User: The target is a response regulatory domain-containing protein from Cytophagales: MADTKTILIAEDSSVILNLTKKILELQNYKIVTAKNGREVLNQVEKQKIDAILMDLNIPIKNGMDCTREIRNHENKEIAGVPIIAVTGNANNYTMEEFKEAGINAYLPKPLDFDMLVQTVKQYVS
The starting design is a 64-residue minibinder: MSKRELIDLFEFFLEEQRQSIARFLIEMERSGSDDEKEFREFMRRIRRAFESIFRYIYRKLERQ

Predicted complex (target, then binder):
């Protein structure tokens, strides 16, 4: 009996969001989506999330602030959830800033879907 | 992935892109906007999406 892993995709672009969802569903993950930072926070409260693909540039509450809020959560399963950052502007952040916020890994844009699948598998093993 | 699954994925992508273009055109007409920055950003998002899907498909074909 294998437990189905649930991946939360935080991305405000419908094309990329739905394409990423489709590719990960082909890998037999359950997918939950969020188009802004408020929705991310609502989803981690609502259900168990095994990993988050977090576009750092989502509206309302950006991905870095969302990560910090998740890491400060009283529930340690929520606070410890693997977070994989997706960014088109990795040069805007130092590795120290990623570590300070609690980001576990990052993927640059344009997305390499093979690397995405690999990285997700690494963190939800 | 089978060739059939790759074609299905590409067809899915094309329909998503068609809907995205349609929404963009409706918004341009509604706003009356001639904002070059918005148009350039939209075209960049299209290009990035195509780059990602073509890279994925071509790598799957090379790994026969």
């Amino acid at each position: 009996m294998a437990d189905t892993k649930t991946i939360l995709i935080a991305e405000d672009s419908s094309v990329i969001l739905n394409l990423t969802k489709k590719i990960l569903e082909l890998q037999n993950y359950k997918i939950v989506t969020a188009k802004n930072g408020r929705e991310v926070l609502n989803q981690v409260e609502k259900q168990k999330i095994d990993a988050i693909l977090m576009d750092l540039n989502i509206p309302i509450k950006n991905g870095m602030d969302c990560t910090r809020e998740i890491r400060n959560h009283e529930n340690k399963e929520i606070a410890g959830v693997p977070i994989i950052a997706v960014t088109g502007n990795a040069n805007n952040y130092t590795m120290e800033e990623f570590k300070e916020a609690g980001i576990n890994a990052y993927l640059p844009k344009p997305l390499d879907f093979d690397m995405l699948v690999q990285t997700v598998k690494q963190y939800v093993s | 992935m089978s060739k059939r699954e790759l074609i299905d994925l590409f067809e899915f992508f094309l329909e998503e892109q068609r809907q995205s273009i349609a929404r963009f055109l409706i918004e341009m007409e509604r706003s009356g906007s001639d904002d070059e920055k918005e148009f350039r950003e939209f075209m960049r998002r299209i290009r990035r999406a195509f780059e990602s899907i073509f890279r994925y498909i071509y790598r799957k074909l090379e790994r026969q």
How does it sit?

Model: Structures and binding effects here are all computed, not measured. The binder lays two helices against the target. On the first, Leu9, Phe12 and Phe13 cover the target's Leu19, Lys22 and Ile23, while Glu16 hydrogen-bonds to its Asn18. The second runs along the target's Lys109 to Asp114, where the binder's Arg59 and Lys60 form salt bridges with Asp112 and Asp114.

User: Call the best design so far the template. In the opening round, does p.Glu16Tyr bind more tightly than it?

Model: No, less tightly, by prediction. The binder's Glu16 touches and hydrogen-bonds to the target's Asn18, and with tyrosine there is no reliable pose. A bulky ring probably suits this polar contact poorly.

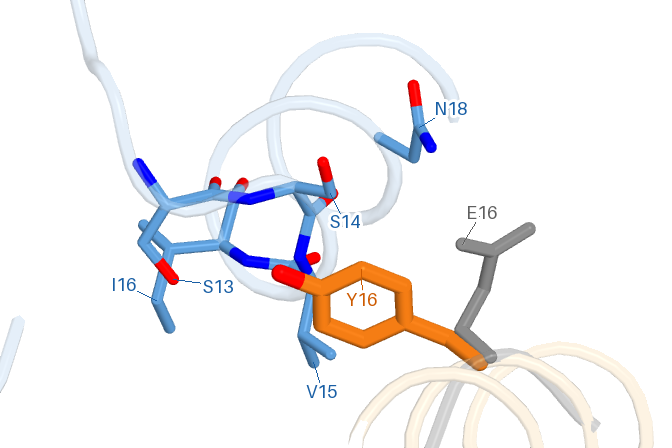
Here p.Glu16Tyr is overlaid on the template's pose by target Ser13 to Ile16 and Asn18, with the old side chain gray, the new orange and target residues blue. Throughout, dashed lines are the polar contacts of just the one model drawn; a bond that most other predictions lack is treated as absent in the text.

User: Is binding worse or better with p.Glu51Leu + p.Ser52Gly + p.Arg63Gln?

Model: Predicted worse, with uncertain placement. The binder's Glu51 and Arg63 only graze the target, but Ser52 hydrogen-bonds to the backbone of target Leu111 and rests on Phe113. Glycine lacks that hydroxyl and tends to loosen helices, making it the likeliest culprit, though the mutations come together.

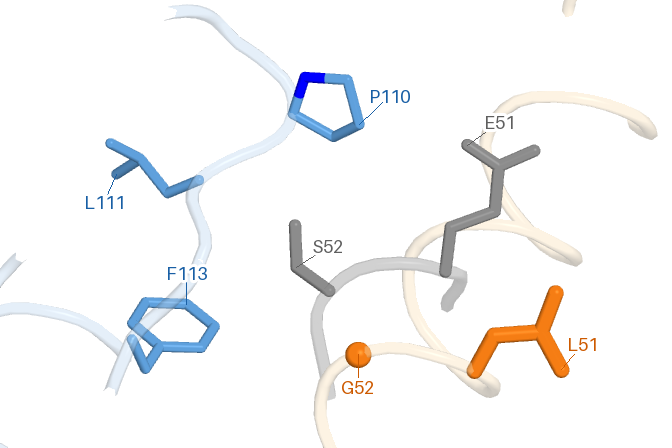
The p.Ser52Gly and p.Glu51Leu sites appear with target Pro110, Leu111 and Phe113.

User: Should p.Gln17Lys be considered a downgrade?

Model: Yes, a predicted downgrade, with no dependable pose. The binder's Gln17 merely brushes the target's Val15, so the contacts don't explain it.

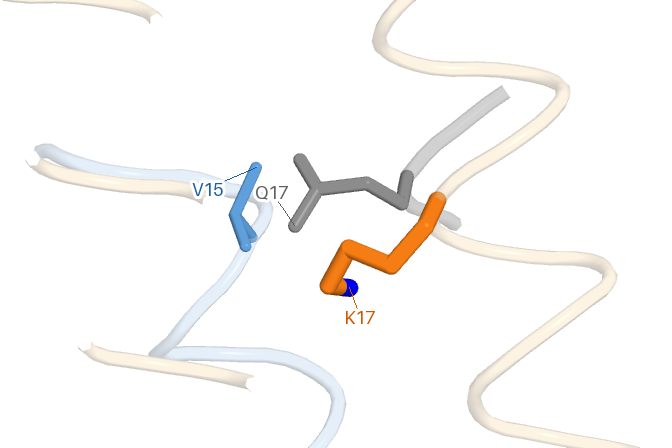
This shows p.Gln17Lys beside target Val15.

User: Should p.Gln17Thr be avoided?

Model: No, it boosts predicted binding and becomes the template. Threonine also only brushes target Val15, but the binder's Ala49 now meets target Ile16. The shorter side chain may let the binder settle differently.

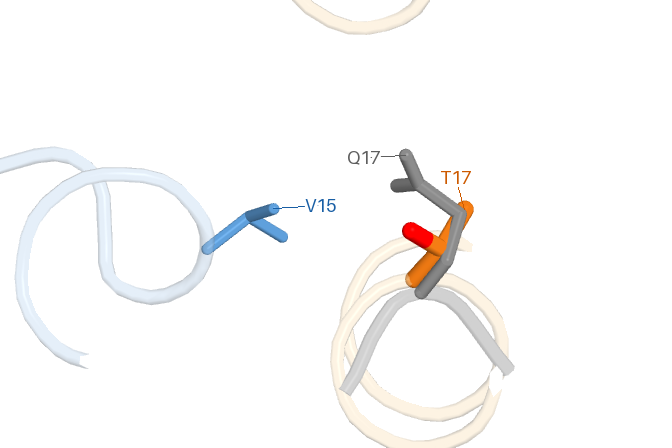
This shows p.Gln17Thr beside target Val15.

User: Should I prioritize p.Ile53Gly + p.Tyr56Ala + p.Arg59His?

Model: No, predicted binding falls sharply, and the pose becomes uncertain. In the template, Ile53 covers target Leu19, Tyr56 lies against Ile23, Phe113 and Asp114, and Arg59 pairs with Asp112 and Asp114. Removing so much hydrophobic bulk and a positive charge together probably undermines the second helix's hold.

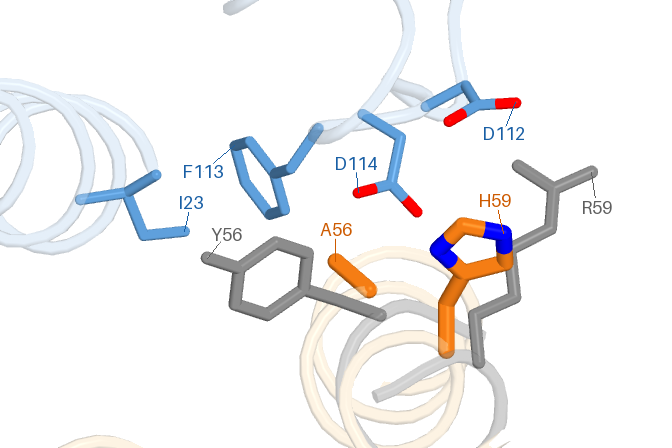
Overlaid on the template's pose, p.Tyr56Ala and p.Arg59His appear with target Ile23, Asp112, Phe113 and Asp114.

User: Does p.Phe13Arg + p.Glu16Leu + p.Arg23His bind more tightly than the template?

Model: No, modelled binding is far weaker, without a trustworthy pose. Arginine puts a charge where the binder's Phe13 meets the target's nonpolar Val15, and leucine cannot make Glu16's hydrogen bond to target Asn18. Either could matter, while Arg23 hardly reaches target Ser14.

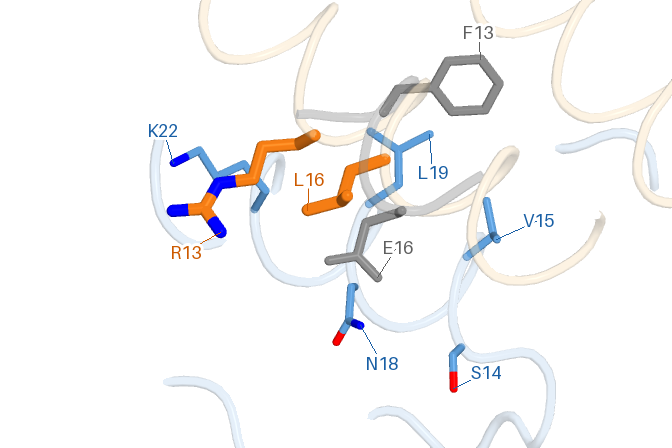
Overlaid on the template's pose, p.Glu16Leu and p.Phe13Arg appear with target Ser14, Val15, Asn18, Leu19 and Lys22.

User: Does the p.Leu9Tyr + p.Glu16Met + p.Arg45Thr variant hold the target more tightly?

Model: No, far less tightly in the prediction, and its position is unresolved. The binder's Leu9 nestles among target Leu19, Lys22 and Ile23, where tyrosine may be too large. Methionine again removes Glu16's hydrogen-bonding group, and Arg45 only skims target Ser13. The blame can't be divided.

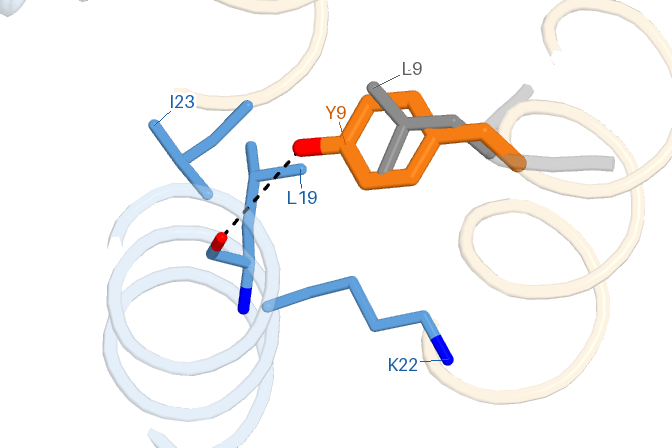
This shows p.Leu9Tyr among target Leu19, Lys22 and Ile23.

User: Is binding worse or better with p.Ile53Tyr?

Model: Worse, as computed. Tyrosine still touches target Leu19, and the binder's Ala49 and Arg55 gain contacts with target Val15 and Asp112. However, its Met1 leaves target Leu26 and its Arg48 leaves Pro110. The larger ring seems to shift the fit.

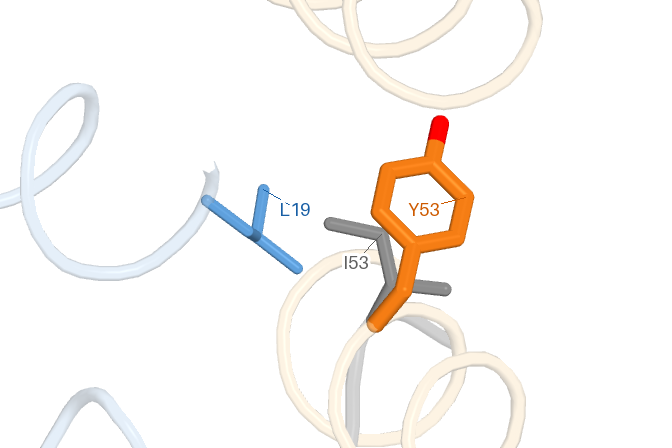
This shows p.Ile53Tyr against target Leu19.

User: Would p.Ser20Asn + p.Ala49Gly + p.Arg59Phe be a downgrade?

Model: Yes, a large predicted downgrade, with no clear docking position. The binder's Ser20 is marginal, but glycine removes the methyl that Ala49 sets against target Ile16, and phenylalanine cannot form Arg59's salt bridges. Both losses plausibly contribute.

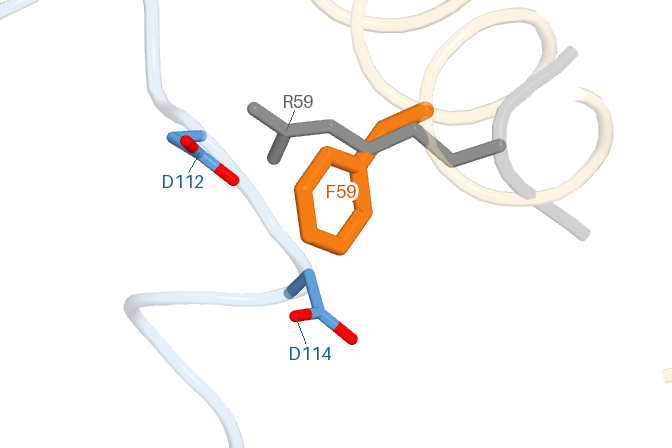
This shows p.Arg59Phe near target Asp112 and Asp114.

User: Should p.Phe12Gln + p.Arg48Leu + p.Arg59Ser be avoided?

Model: Yes, predicted binding drops. The binder's Phe12 lies across target Asn18 and Lys22, whereas glutamine scarcely reaches Lys22. Ser59 trades the salt bridges for a hydrogen bond to target Asp114, and Leu48 stays on Pro110. The binder's Leu9 also loses target Ile23, and new contacts with Ser14 and Asp112 apparently don't compensate.

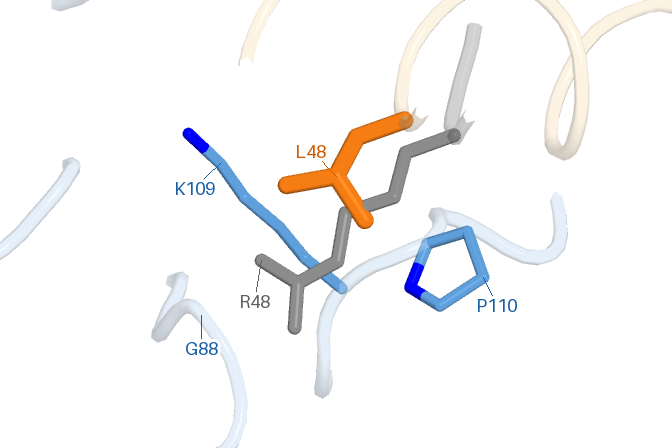
This shows p.Arg48Leu near target Gly88, Lys109 and Pro110.

User: Should I prioritize p.Arg23Lys + p.Arg45Gln + p.Arg48Glu?

Model: Yes, predicted binding rises greatly, making this the template. The binder's Gln45 settles onto target Ser13 and Ile16, where arginine only skimmed Ser13. Glu48 keeps target Pro110 and adds Lys109, whose positive charge should suit an acid better than arginine, though no salt bridge appears. Lys23 makes no lasting contact. The trio wins even though Met1 loses target Leu26 and Leu9 loses Leu19 and Lys22.

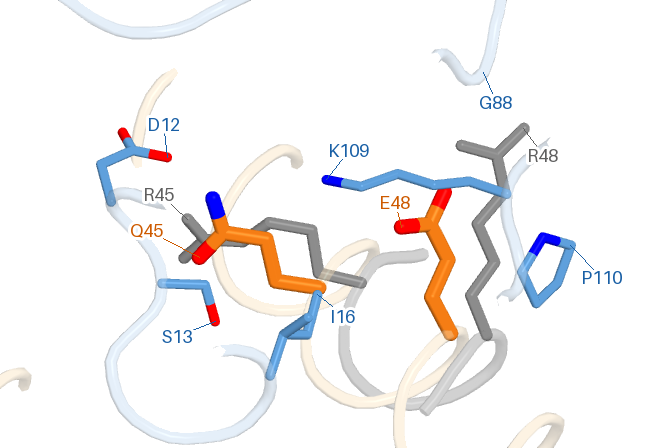
Both p.Arg48Glu and p.Arg45Gln appear with target Asp12, Ser13, Ile16, Gly88, Lys109 and Pro110.

User: Does p.Glu48Lys bind more tightly than this template?

Model: No, predicted binding is weaker. Lysine touches target Lys109 and Pro110 just as glutamate does, so repulsion from Lys109 is the likely cause. This suggests that Glu48 contributes to the previous round's gain.

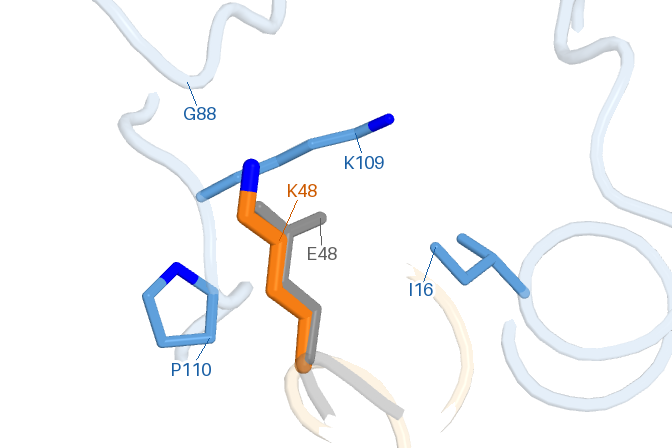
This shows p.Glu48Lys near target Ile16, Gly88, Lys109 and Pro110.

User: Does the p.Glu51Ile variant grip more tightly?

Model: Yes, by prediction, and it is the new template. Both side chains rest on target Pro110, but isoleucine probably matches that nonpolar ring better. The binder's Phe12 also gains target Leu19. In hindsight, the earlier leucine here may have been let down by its companion mutations.

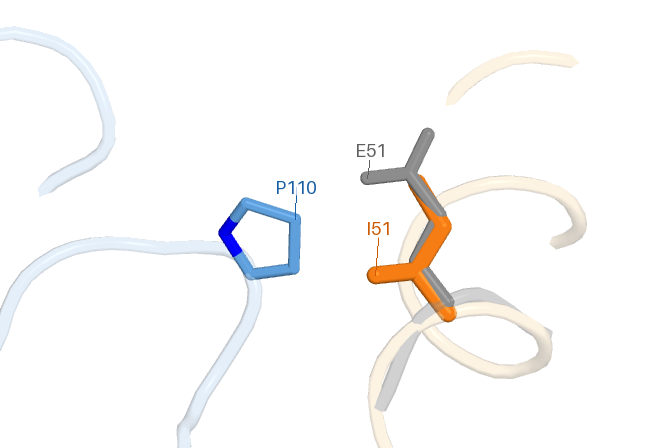
This shows p.Glu51Ile against target Pro110.

User: Is binding worse or better with p.Phe13Trp + p.Arg55Glu + p.Arg59Phe?

Model: Predicted far worse. Trp13 keeps target Leu19 but loses Val15. Glu55 gives up arginine's faint contacts with target Pro110 to Asp112, and Phe59 forfeits the salt bridges. Stripping positive charge near the target's aspartates probably hurts, even though the binder's Gln45 gains a hydrogen bond to target Ser13 and Glu48 reaches Ile16.

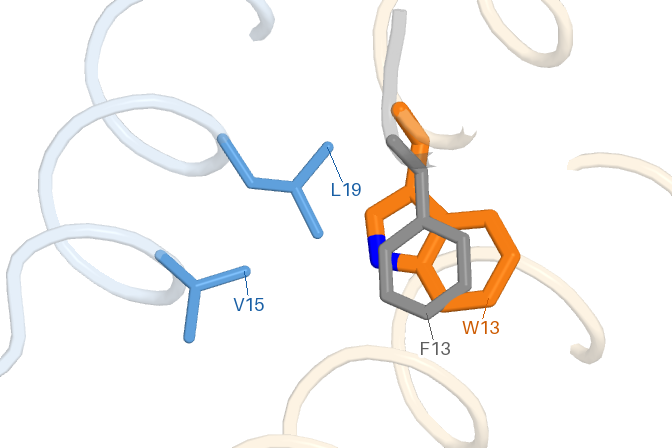
This shows p.Phe13Trp by target Val15 and Leu19.

User: Is p.Ser20Ala + p.Glu41Lys + p.Tyr56Phe a downgrade?

Model: No, a predicted upgrade, so it becomes the template. The binder's Glu41 has no stable partner, whereas Lys41 forms a salt bridge with target Asp12, which Gln45 now hydrogen-bonds to as well. Phe56 keeps tyrosine's contacts, Ala20 grazes target Ser14 and Val15, and Glu16 gains Val15. The new charge pair is an appealing explanation, but it isn't tested alone.

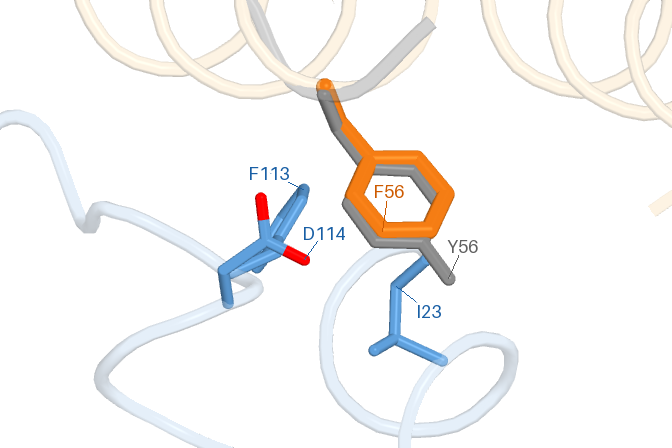
This shows p.Tyr56Phe with target Ile23, Phe113 and Asp114.

User: Should p.Lys23Asn + p.Phe56Leu + p.Arg59Leu be avoided?

Model: Yes, modelled binding drops. Asn23 removes a positive charge near target Lys35, which ought to help. But Leu56 keeps only target Phe113, losing Ile23 and Asp114, and Leu59 makes no salt bridges. The binder's Met1 and Glu16 also slip from target Leu26 and Val15. These losses probably outweigh any relief.

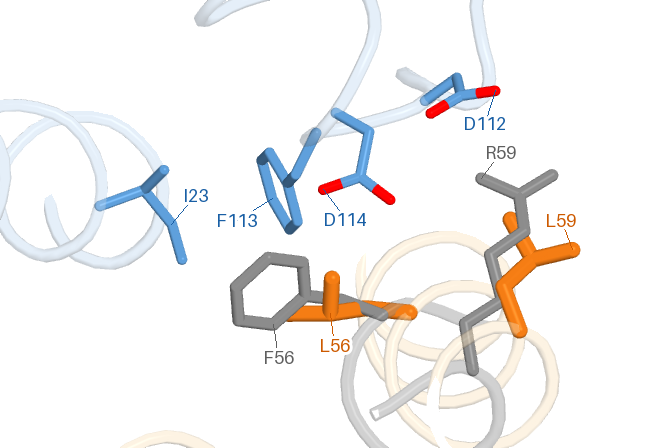
Both p.Phe56Leu and p.Arg59Leu appear with target Ile23, Asp112, Phe113 and Asp114.

User: Which design comes out best?

Model: The one carrying p.Gln17Thr + p.Ser20Ala + p.Arg23Lys + p.Glu41Lys + p.Arg45Gln + p.Arg48Glu + p.Glu51Ile + p.Tyr56Phe. It is predicted to bind far better than the start, with a confidently modelled interface.
Its sequence is: MSKRELIDLFEFFLEETRQAIAKFLIEMERSGSDDEKEFRKFMRQIREAFISIFRFIYRKLERQ

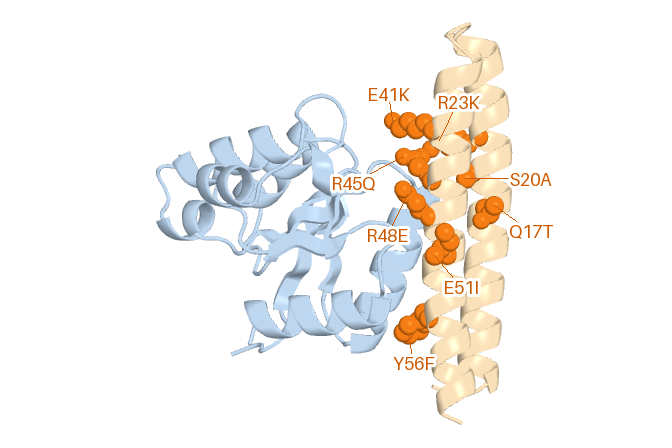
The whole final complex shows the target in pale blue, the binder in pale orange and side chains that differ from the start as orange spheres.

User: What does this target want from a binder?

Model: The predictions favor hydrophobic cover over the target's Val15, Leu19, Ile23 and Phe113, supplied by the binder's Leu9, Phe12, Phe13, Ile53 and an aromatic ring at 56, with Ile51 on target Pro110. Around that, they favor matched polar partners: Glu16 for target Asn18, Ser52 for the Leu111 backbone, Glu48 near Lys109, Lys41 and Gln45 for Asp12, and Arg59 and Lys60 for Asp112 and Asp114. Threonine is preferred at the peripheral position 17.

They disfavor tyrosine at binder positions 16 and 53, and lysine at 17 and 48. Every variant that replaces Arg59, shrinks position 56 to alanine or leucine, or puts glycine in the second helix also fares worse, though those changes only occur alongside others.